# Designing an antibody Fv against a DUF1987 protein

The target is a DUF1987 domain-containing protein from a Bacteroidota bacterium, possibly one domain of it.

Target sequence: MELLRIESTKFTPGILLDPHTHVLEFYGFSLPENAIEFYDPVIHWIANYKNKILSMSAFPNIHVIFKFSYFNSSSLRKIIEIFGHFSELYHKGVPITISWQYDSEDLSMAESGKEIGEIAKIPVTLVAYN

Starting binder: VH: QVQLQESGGGLVQPRGSLKLSCAASGFTDNVYEENWVRQAPGKGLEWVARIIGVGPLEATYYADSVRDRFTISRDDSQSMLYLQMNNLKTEDTGIYYCVRVLLLLRMEYWGQGTTLTVSS VL: DIQLTQSPSSLAVSAGEKVTMNCKSSQNLLDSIEIIIFFAWYRQKPGQSPKLLIYWYNKRYSGVPDRFTGSGSGTDFTLTISSVQAEDLAVYYCKQRDGGTTFGGGTKLEIK

This is the structural model for those sequences.
């Protein structure tokens, strides 16, 4: 399966999903006019990636990195859906880690990462910057 | 205009069962977590259970003192939160509060409480 | 679970006095760069439901008067009321949500 790359814009996040290095990155601002249209191709890719990983004889280490500056409620629903796929990998024994990076002055963003991890039942490592 | 109202408390014998309800009104945000918190007579606050989630993903969490005896649930179509309590013990006696937290707004709301008495 | 121990269990002061109460955590509540996020203070007036005063250890909740200040580090947390008023008669609780969810045992404040 091929690498998925979406360049960030002022209102939509950058996304880089590398199925060869197993590094999955989400960053920037998430205010898409239509969250379904923006995220559903990403979610479809992740679902296929999950199935490929689960078919392997030995699981790779997967590193997921979130570095949002902001996101709205429609994006939150899609982010939680994405976490659902990562949670399935985690509970099936895949060594997957989730790093939720936040500006040290944005404690609301840090709290969101903790809450999303609780909803999805997957550990989230909160990583401050600045 | 937002309001949470608990109901369903009463007097129950040990090992009995009871279901508490919490009706929510005036809320427009549907991304929230809900909790039950209790307070024994003359004692402090004890967190009991949490339900949190959106759409198909939902997680429940319980204090060790109530795990496997209590079940938190909700019905979003009726704006209701429930706590099913089985195998009740005298130490479960107290006022039970429902608490709603709006995740993105960081706003927290408490009901007025409903009283459970577990007594022989 | 993370245990919270509040002190003193009760105190009585005159209106206008400064009050300090403490909450001690059994475990360090700092993240990877020593930020305390999941700590709060509540006030419960007689016959009323608890109300949130302070979240993120030092941020006042909406509508909370300036006389309430939260502070702390690691395991030691403090709620300060700079000039106590009659309506501050209440029990005060600390709460953590870093590991599980637990409340302190409370500090009862009486006004002479």
């Amino acid at each position: 399966m091929e690498l998925l790359r979406i360049e960030s814009t002022k209102f939509t996040p950058g996304i880089l999903l590398d199925p060869h290095t197993h590094v999955l990155e989400f960053y920037g601002f998430s205010l898409p006019e239509n969250a379904i249209e923006f995220y559903d191709p990403v979610i479809h890719w992740i679902a296929n990636y999950k199935n490929k990983i689960l078919s392997m004889s030995a699981f790779p280490n997967i590193h997921v990195i979130f570095k949002f500056s902001y996101f709205n409620s429609s994006s939150l629903r899609k982010i939680i859906e994405i976490f659902g796929h990562f949670s399935e990998l985690y509970h099936k024994g895949v060594p997957i880690t989730i790093s939720w990076q936040y500006d040290s002055e944005d404690l609301s963003m840090a709290e969101s990462g903790k809450e999303i991890g609780e909803i999805a039942k997957i550990p989230v490592t909160l990583v401050a910057y600045n | 205009q937002v309001q949470l109202q608990e109901s369903g408390g009463g007097l129950v014998q040990p090992r009995g069962s009871l279901k508490l309800s919490c009706a929510a009104s005036g809320f427009t945000d549907n991304v929230y977590e809900e909790n039950w918190v209790r307070q024994a007579p003359g004692k402090g606050l004890e967190w009991v259970a949490r339900i949190i989630g959106v759409g198909p993903l939902e997680a429940t969490y319980y204090a060790d003192s109530v795990r496997d005896r209590f079940t938190i649930s909700r019905d979003d179509s009726q704006s209701m939160l429930y706590l099913q309590m089985n195998n009740l013990k005298t130490e479960d006696t107290g006022i039970y509060y429902c608490v709603r937290v709006l995740l993105l707004l960081r706003m927290e709301y408490w009901g007025q409480g409903t009283t459970l008495t577990v007594s022989s | 679970d993370i245990q919270l121990t509040q002190s003193p269990s009760s105190l009585a002061v005159s209106a206008g006095e400064k009050v300090t109460m403490n909450c001690k955590s059994s475990q360090n509540l700092l993240d990877s760069i020593e930020i305390i996020i999941f700590f709060a203070w509540y006030r419960q007036k007689p016959g009323q439901s608890p109300k949130l005063l302070i979240y993120w250890y030092n941020k006042r909740y909406s509508g909370v008067p300036d006389r309430f200040t939260g502070s702390g580090s690691g395991t030691d947390f403090t709620l300060t009321i700079s000039s106590v008023q009659a309506e501050d008669l209440a029990v005060y609780y600390c709460k953590q949500r870093d590991g599980g969810t637990t409340f302190g045992g409370g500090t009862k404040l009486e006004i002479k």

The site is mostly helical, with hydrophobic Leu76, Ile80, Leu107 and Ile119 among charged Arg77, Glu111, Lys114, Glu115 and Glu118. Binder residues are marked VH or VL, and unmarked residues are the target's. Numbering is sequential along each chain.

All structures and outcomes here are model predictions, so experiments might disagree. Each mutant is compared with the parent sequence, meaning the best design so far.

## VH R106L and VL W56L

Problem: VH Arg106 forms salt bridges with Glu111 and Glu115 and hydrogen bonds with Ser112 and the Ser108 backbone. VL Trp56 rests on Leu107 and Ser108 and hydrogen-bonds to Glu111. With leucine at both, is predicted binding better, worse or tied?

Solution: Much worse. No reliable pose emerges. Leucine cannot supply those polar bonds, which probably matters, though neither swap is isolated.

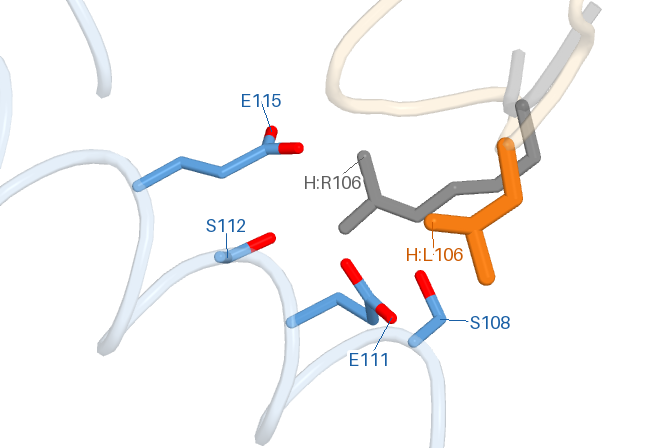
VH R106L beside Ser108, Glu111, Ser112 and Glu115, with the old side chain gray, the new orange and target residues blue. Here and below, any dashes link polar atoms that lie close in one sampled model; some don't hold up in repeat predictions, and the text doesn't count them.

## VH I52F

Problem: VH Ile52, in CDR-H2, lies against Ile119. Is phenylalanine a help, a hindrance or neither?

Solution: A major hindrance to predicted binding. The model cannot place the binder reliably, perhaps because the ring is too bulky here.

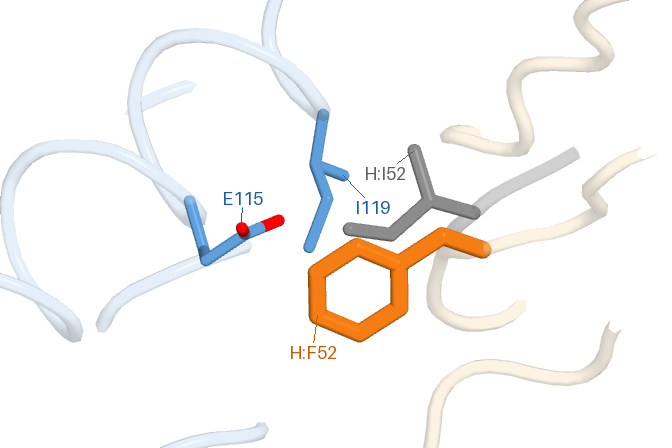
VH I52F near Glu115 and Ile119.

## VH I52M and G53M

Problem: VH Ile52 contacts Ile119, which VH Gly53 only grazes. Do two methionines cost predicted affinity?

Solution: Yes, a great deal, and the pose becomes uncertain. Either longer side chain might crowd the loop.

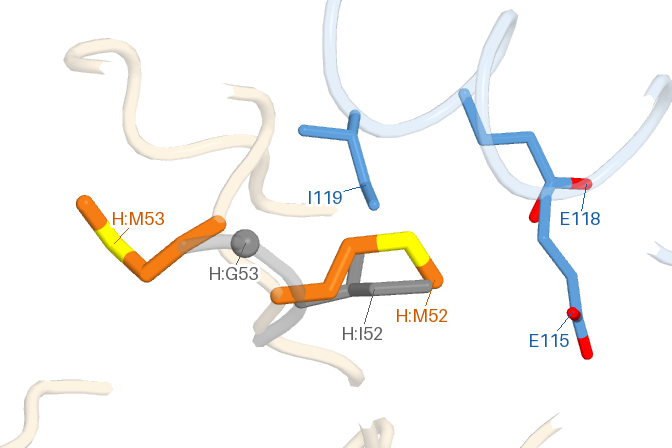
VH I52M and G53M, overlaid on the parent pose, near Glu115, Glu118 and Ile119.

## VH R106D and VL R97D

Problem: VH Arg106 pairs with Glu111 and Glu115. VL Arg97, in CDR-L3, pairs with Glu118 and makes a backbone hydrogen bond to Lys114. Do two aspartates reduce the binder's modelled hold?

Solution: Yes, sharply. No dependable pose remains, likely because these glutamates repel the new negative charges.

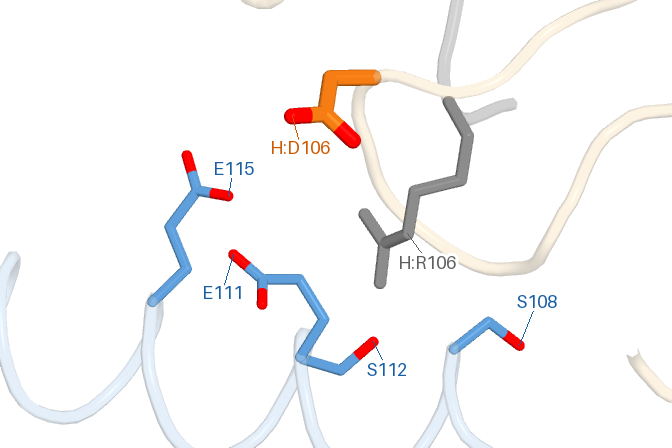
VH R106D beside Ser108, Glu111, Ser112 and Glu115.

## VH N30G

Problem: VH Asn30, in CDR-H1, touches and hydrogen-bonds to Arg77. Is glycine positive, negative or null for predicted affinity?

Solution: Positive, most likely, and this becomes the parent sequence. VH Gly30 bonds to Arg77 through its backbone, VH Asp29 gains a salt bridge to Arg77, and VH Val31 reaches Ile80. Glycine may let the loop settle closer, outweighing VH Arg106's lost Glu115 bridge and Glu111 packing.

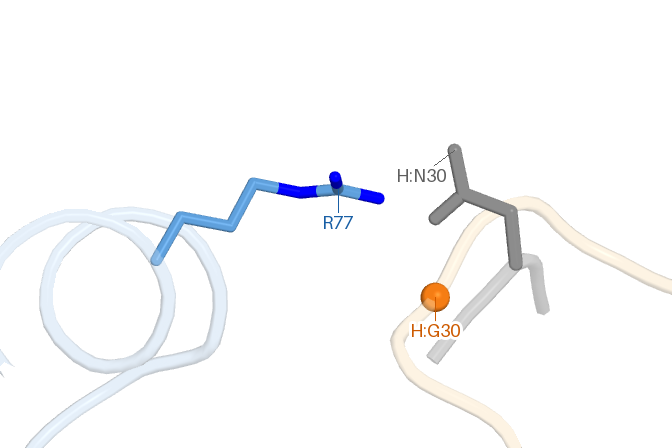
VH N30G beside Arg77.

## VL R97L

Problem: VL Arg97 engages Glu118 and Lys114. Does leucine leave predicted binding better, worse or tied?

Solution: Far worse. The leucine finds no lasting contact, the binder shifts, and the VH Asp29 bridge to Arg77 disappears. The arginine's charge probably anchors the pose.

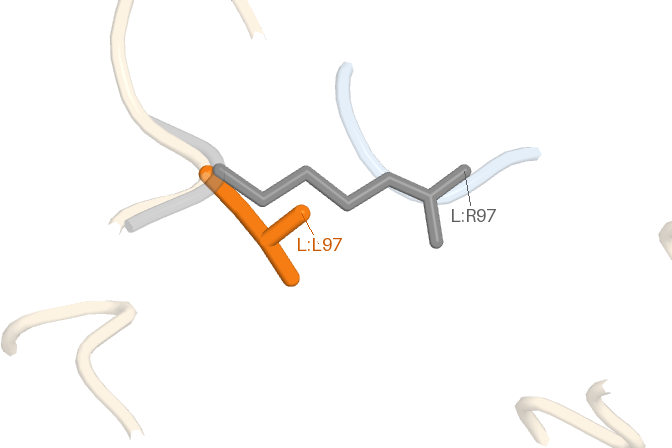
VL R97L, with the parent overlaid on the new pose and no target residue close enough to draw.

## VH G53F

Problem: VH Gly53 just brushes Ile119. Does phenylalanine help, hinder or do neither?

Solution: It greatly hinders predicted binding. The ring makes no stable target contact, and although some contacts form elsewhere, VH Val31 leaves Ile80 and VH Ala59 leaves Lys121. The loop may need glycine's small size or flexibility.

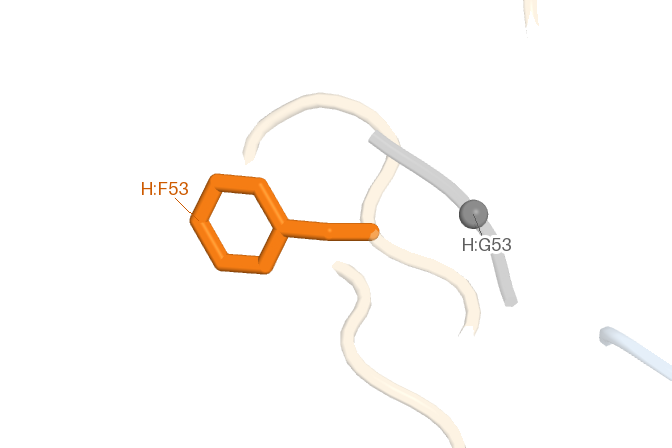
VH G53F, with the parent overlaid on the new pose and no target residue within drawing range.

## VH A59D

Problem: VH Ala59, in CDR-H2, sits against Ile119 and Lys121. Does aspartate lose predicted affinity?

Solution: Yes, heavily. It gains a salt bridge to Lys121 but loses Ile119, while VH Tyr61 loses its hydrogen bond to the Glu118 backbone and VH Leu103 leaves Glu115. The charge pair apparently cannot repay that disruption.

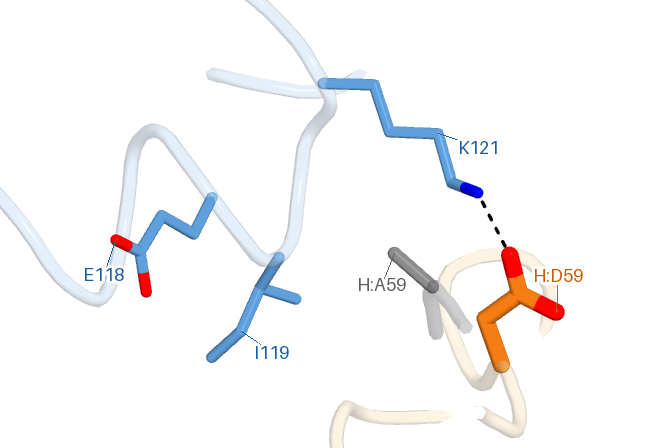
VH A59D near Glu118, Ile119 and Lys121.

## VH L103G

Problem: VH Leu103, in CDR-H3, leans on Glu115. Does glycine weaken the modelled hold?

Solution: Yes, it weakens. Glycine keeps no consistent contact, and CDR-H1 loses its backbone bond to Arg77 and its contact with Ile80. VH Ile52 reaches Glu115, but seemingly cannot replace the leucine's support.

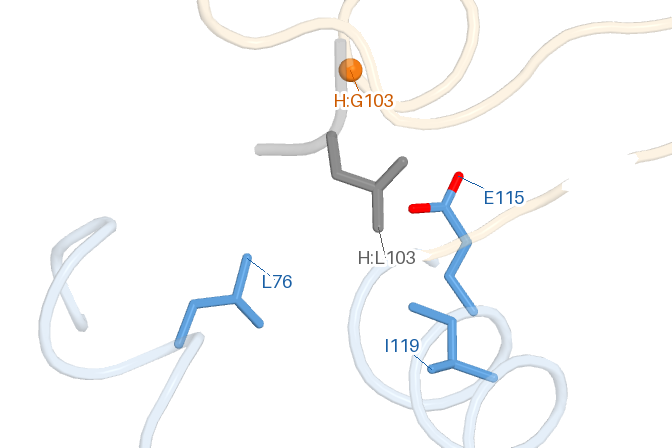
VH L103G near Leu76, Glu115 and Ile119.

## VH L104G and VL I36G

Problem: VH Leu104 covers Phe71, Ser73 and Leu76, while VL Ile36, in CDR-L1, skims Leu107. Are two glycines positive, negative or null for predicted affinity?

Solution: Positive, most likely, and both swaps enter the parent sequence. VH Gly104 only grazes Ser108, and VL Gly36 has no persistent contact. The contacts do not explain the gain, and neither swap can be credited alone.

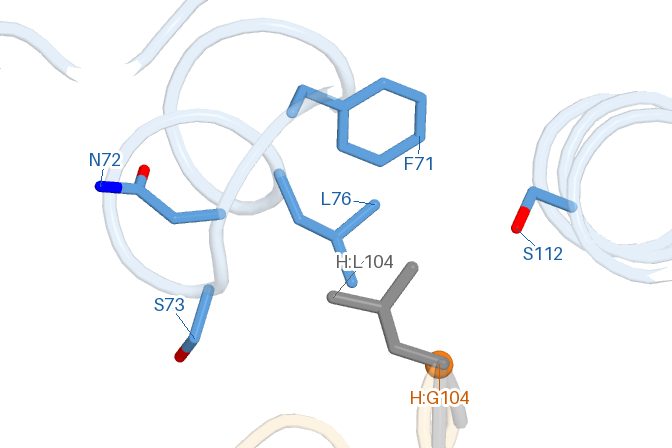
VH L104G near Phe71, Ser73 and Leu76.

## VH V31W and VL E34M

Problem: VH Val31 touches Leu76, Arg77 and Ile80, and VL Glu34 touches Leu126. With tryptophan and methionine respectively, is predicted binding better, worse or tied?

Solution: Much worse. Tryptophan meets the same residues as valine, methionine loses Leu126, and the VH Asp29 bridge to Arg77 breaks. The ring may displace CDR-H1, but either swap could be responsible.

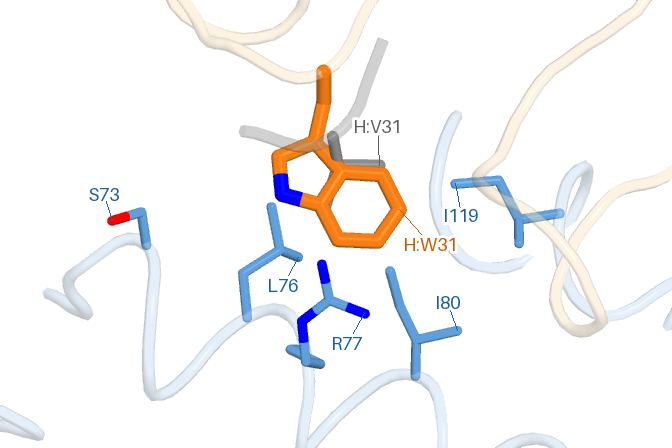
VH V31W near Leu76, Arg77 and Ile80.

## VH V54F and G104L

Problem: VH Val54, in CDR-H2, contacts Ile80, and VH Gly104 hardly reaches Ser108. Are phenylalanine and leucine, respectively, a help, a hindrance or neither?

Solution: A help to predicted binding, and both are carried forward. VH Phe54 spans Arg77 and Ile80, and the restored VH Leu104 again covers Phe71, Ser73 and Leu76. Broader nonpolar packing plausibly explains their joint gain.

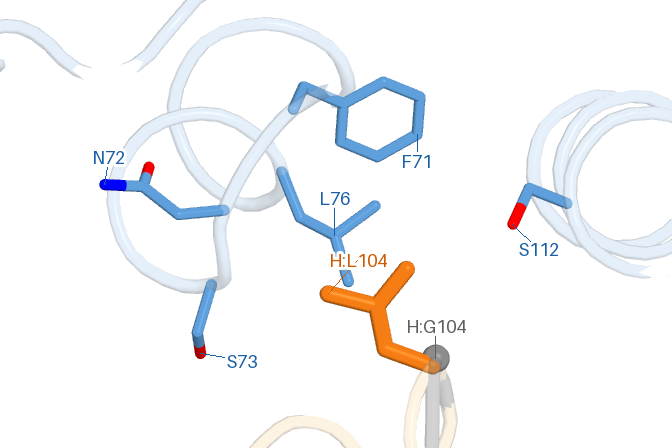
VH G104L near Phe71, Ser73 and Leu76.

## VH F54R and L103N

Problem: VH Phe54 lies on Arg77 and Ile80, and VH Leu103 on Glu115. Do arginine and asparagine, respectively, lower predicted affinity?

Solution: Yes, severely, leaving no trustworthy pose. The new arginine could repel Arg77, and asparagine offers less nonpolar surface than leucine. Their effects cannot be separated.

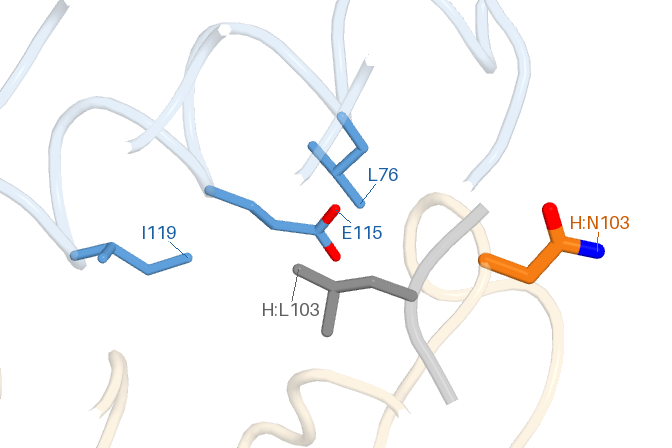
VH L103N, overlaid on the parent pose, near Leu76, Glu115 and Ile119.

## VH L104G and VL F38Y

Problem: VH Leu104 covers Phe71, Ser73 and Leu76, and VL Phe38 meets Glu111, Lys114 and Leu126. Do glycine and tyrosine, respectively, loosen the modelled hold?

Solution: Yes, greatly. Glycine gives up its patch and tyrosine loses Leu126. VL Asp98 gains a salt bridge to Lys114, but VL Arg97 loses its backbone bond there. VH L104G appeared in an earlier improvement, which casts suspicion on the tyrosine's hydroxyl, although the backgrounds differ.

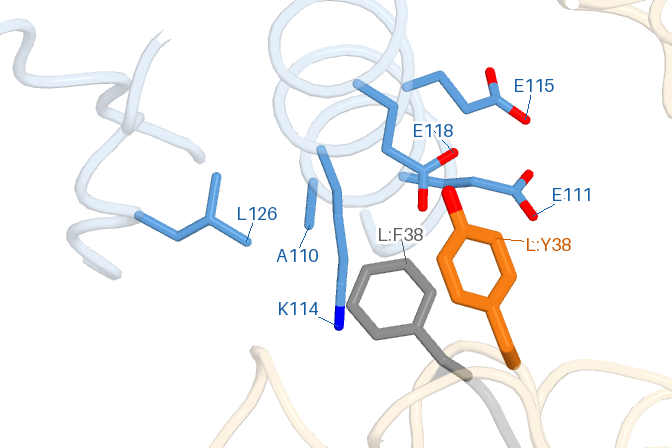
VL F38Y near Glu111, Lys114 and Leu126.

## VL R97E

Problem: VL Arg97 bridges to Glu118 and bonds to Lys114 through its backbone. Is glutamate positive, negative or null for predicted affinity?

Solution: Strongly negative, most likely. No convincing pose survives, probably because attraction to Glu118 turns into repulsion.

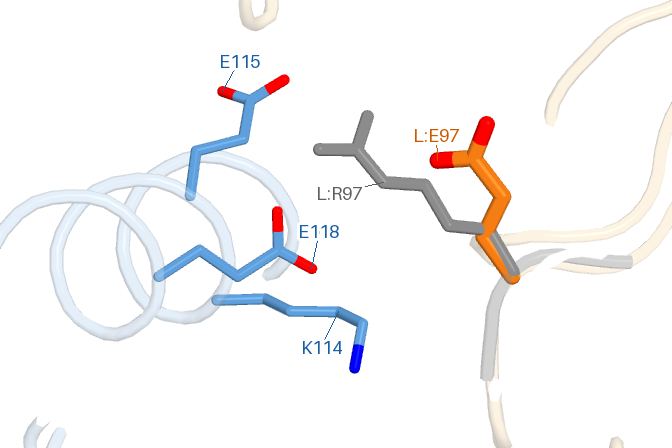
VL R97E, overlaid on the parent pose, near Lys114, Glu115 and Glu118.

## What the predictions favor

The best design carries VH N30G, VH V54F and VL I36G. Its interface is confidently modelled, and its predicted binding is far better than the start's.

Final sequence: VH: QVQLQESGGGLVQPRGSLKLSCAASGFTDGVYEENWVRQAPGKGLEWVARIIGFGPLEATYYADSVRDRFTISRDDSQSMLYLQMNNLKTEDTGIYYCVRVLLLLRMEYWGQGTTLTVSS VL: DIQLTQSPSSLAVSAGEKVTMNCKSSQNLLDSIEIGIFFAWYRQKPGQSPKLLIYWYNKRYSGVPDRFTGSGSGTDFTLTISSVQAEDLAVYYCKQRDGGTTFGGGTKLEIK

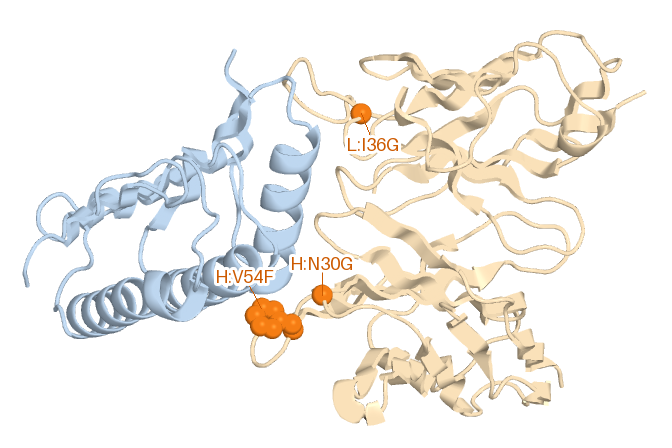
The final complex, with the target pale blue, the binder pale orange and changed side chains as orange spheres.

The predictions favor arginines facing the target's glutamates, most clearly VL Arg97 at Glu118, with VH Arg106 at Glu111. Opposite Arg77, they favor VH Asp29 with glycine beside it.

Nonpolar side chains carry much of the rest: VH Val31 and Phe54 around Ile80, VH Ile52 and Ala59 at Ile119, VH Leu103 at Glu115, and VL Phe38 and Trp56 around Glu111. VH Leu104 fits the Phe71 and Leu76 patch, though one improved mutant does without it.

The swaps to avoid, by these predictions, remove or reverse the arginines' charge, add bulk at VH 52 or 53, strip the side chain from VH 103, or trade VH Ala59's packing for a salt bridge.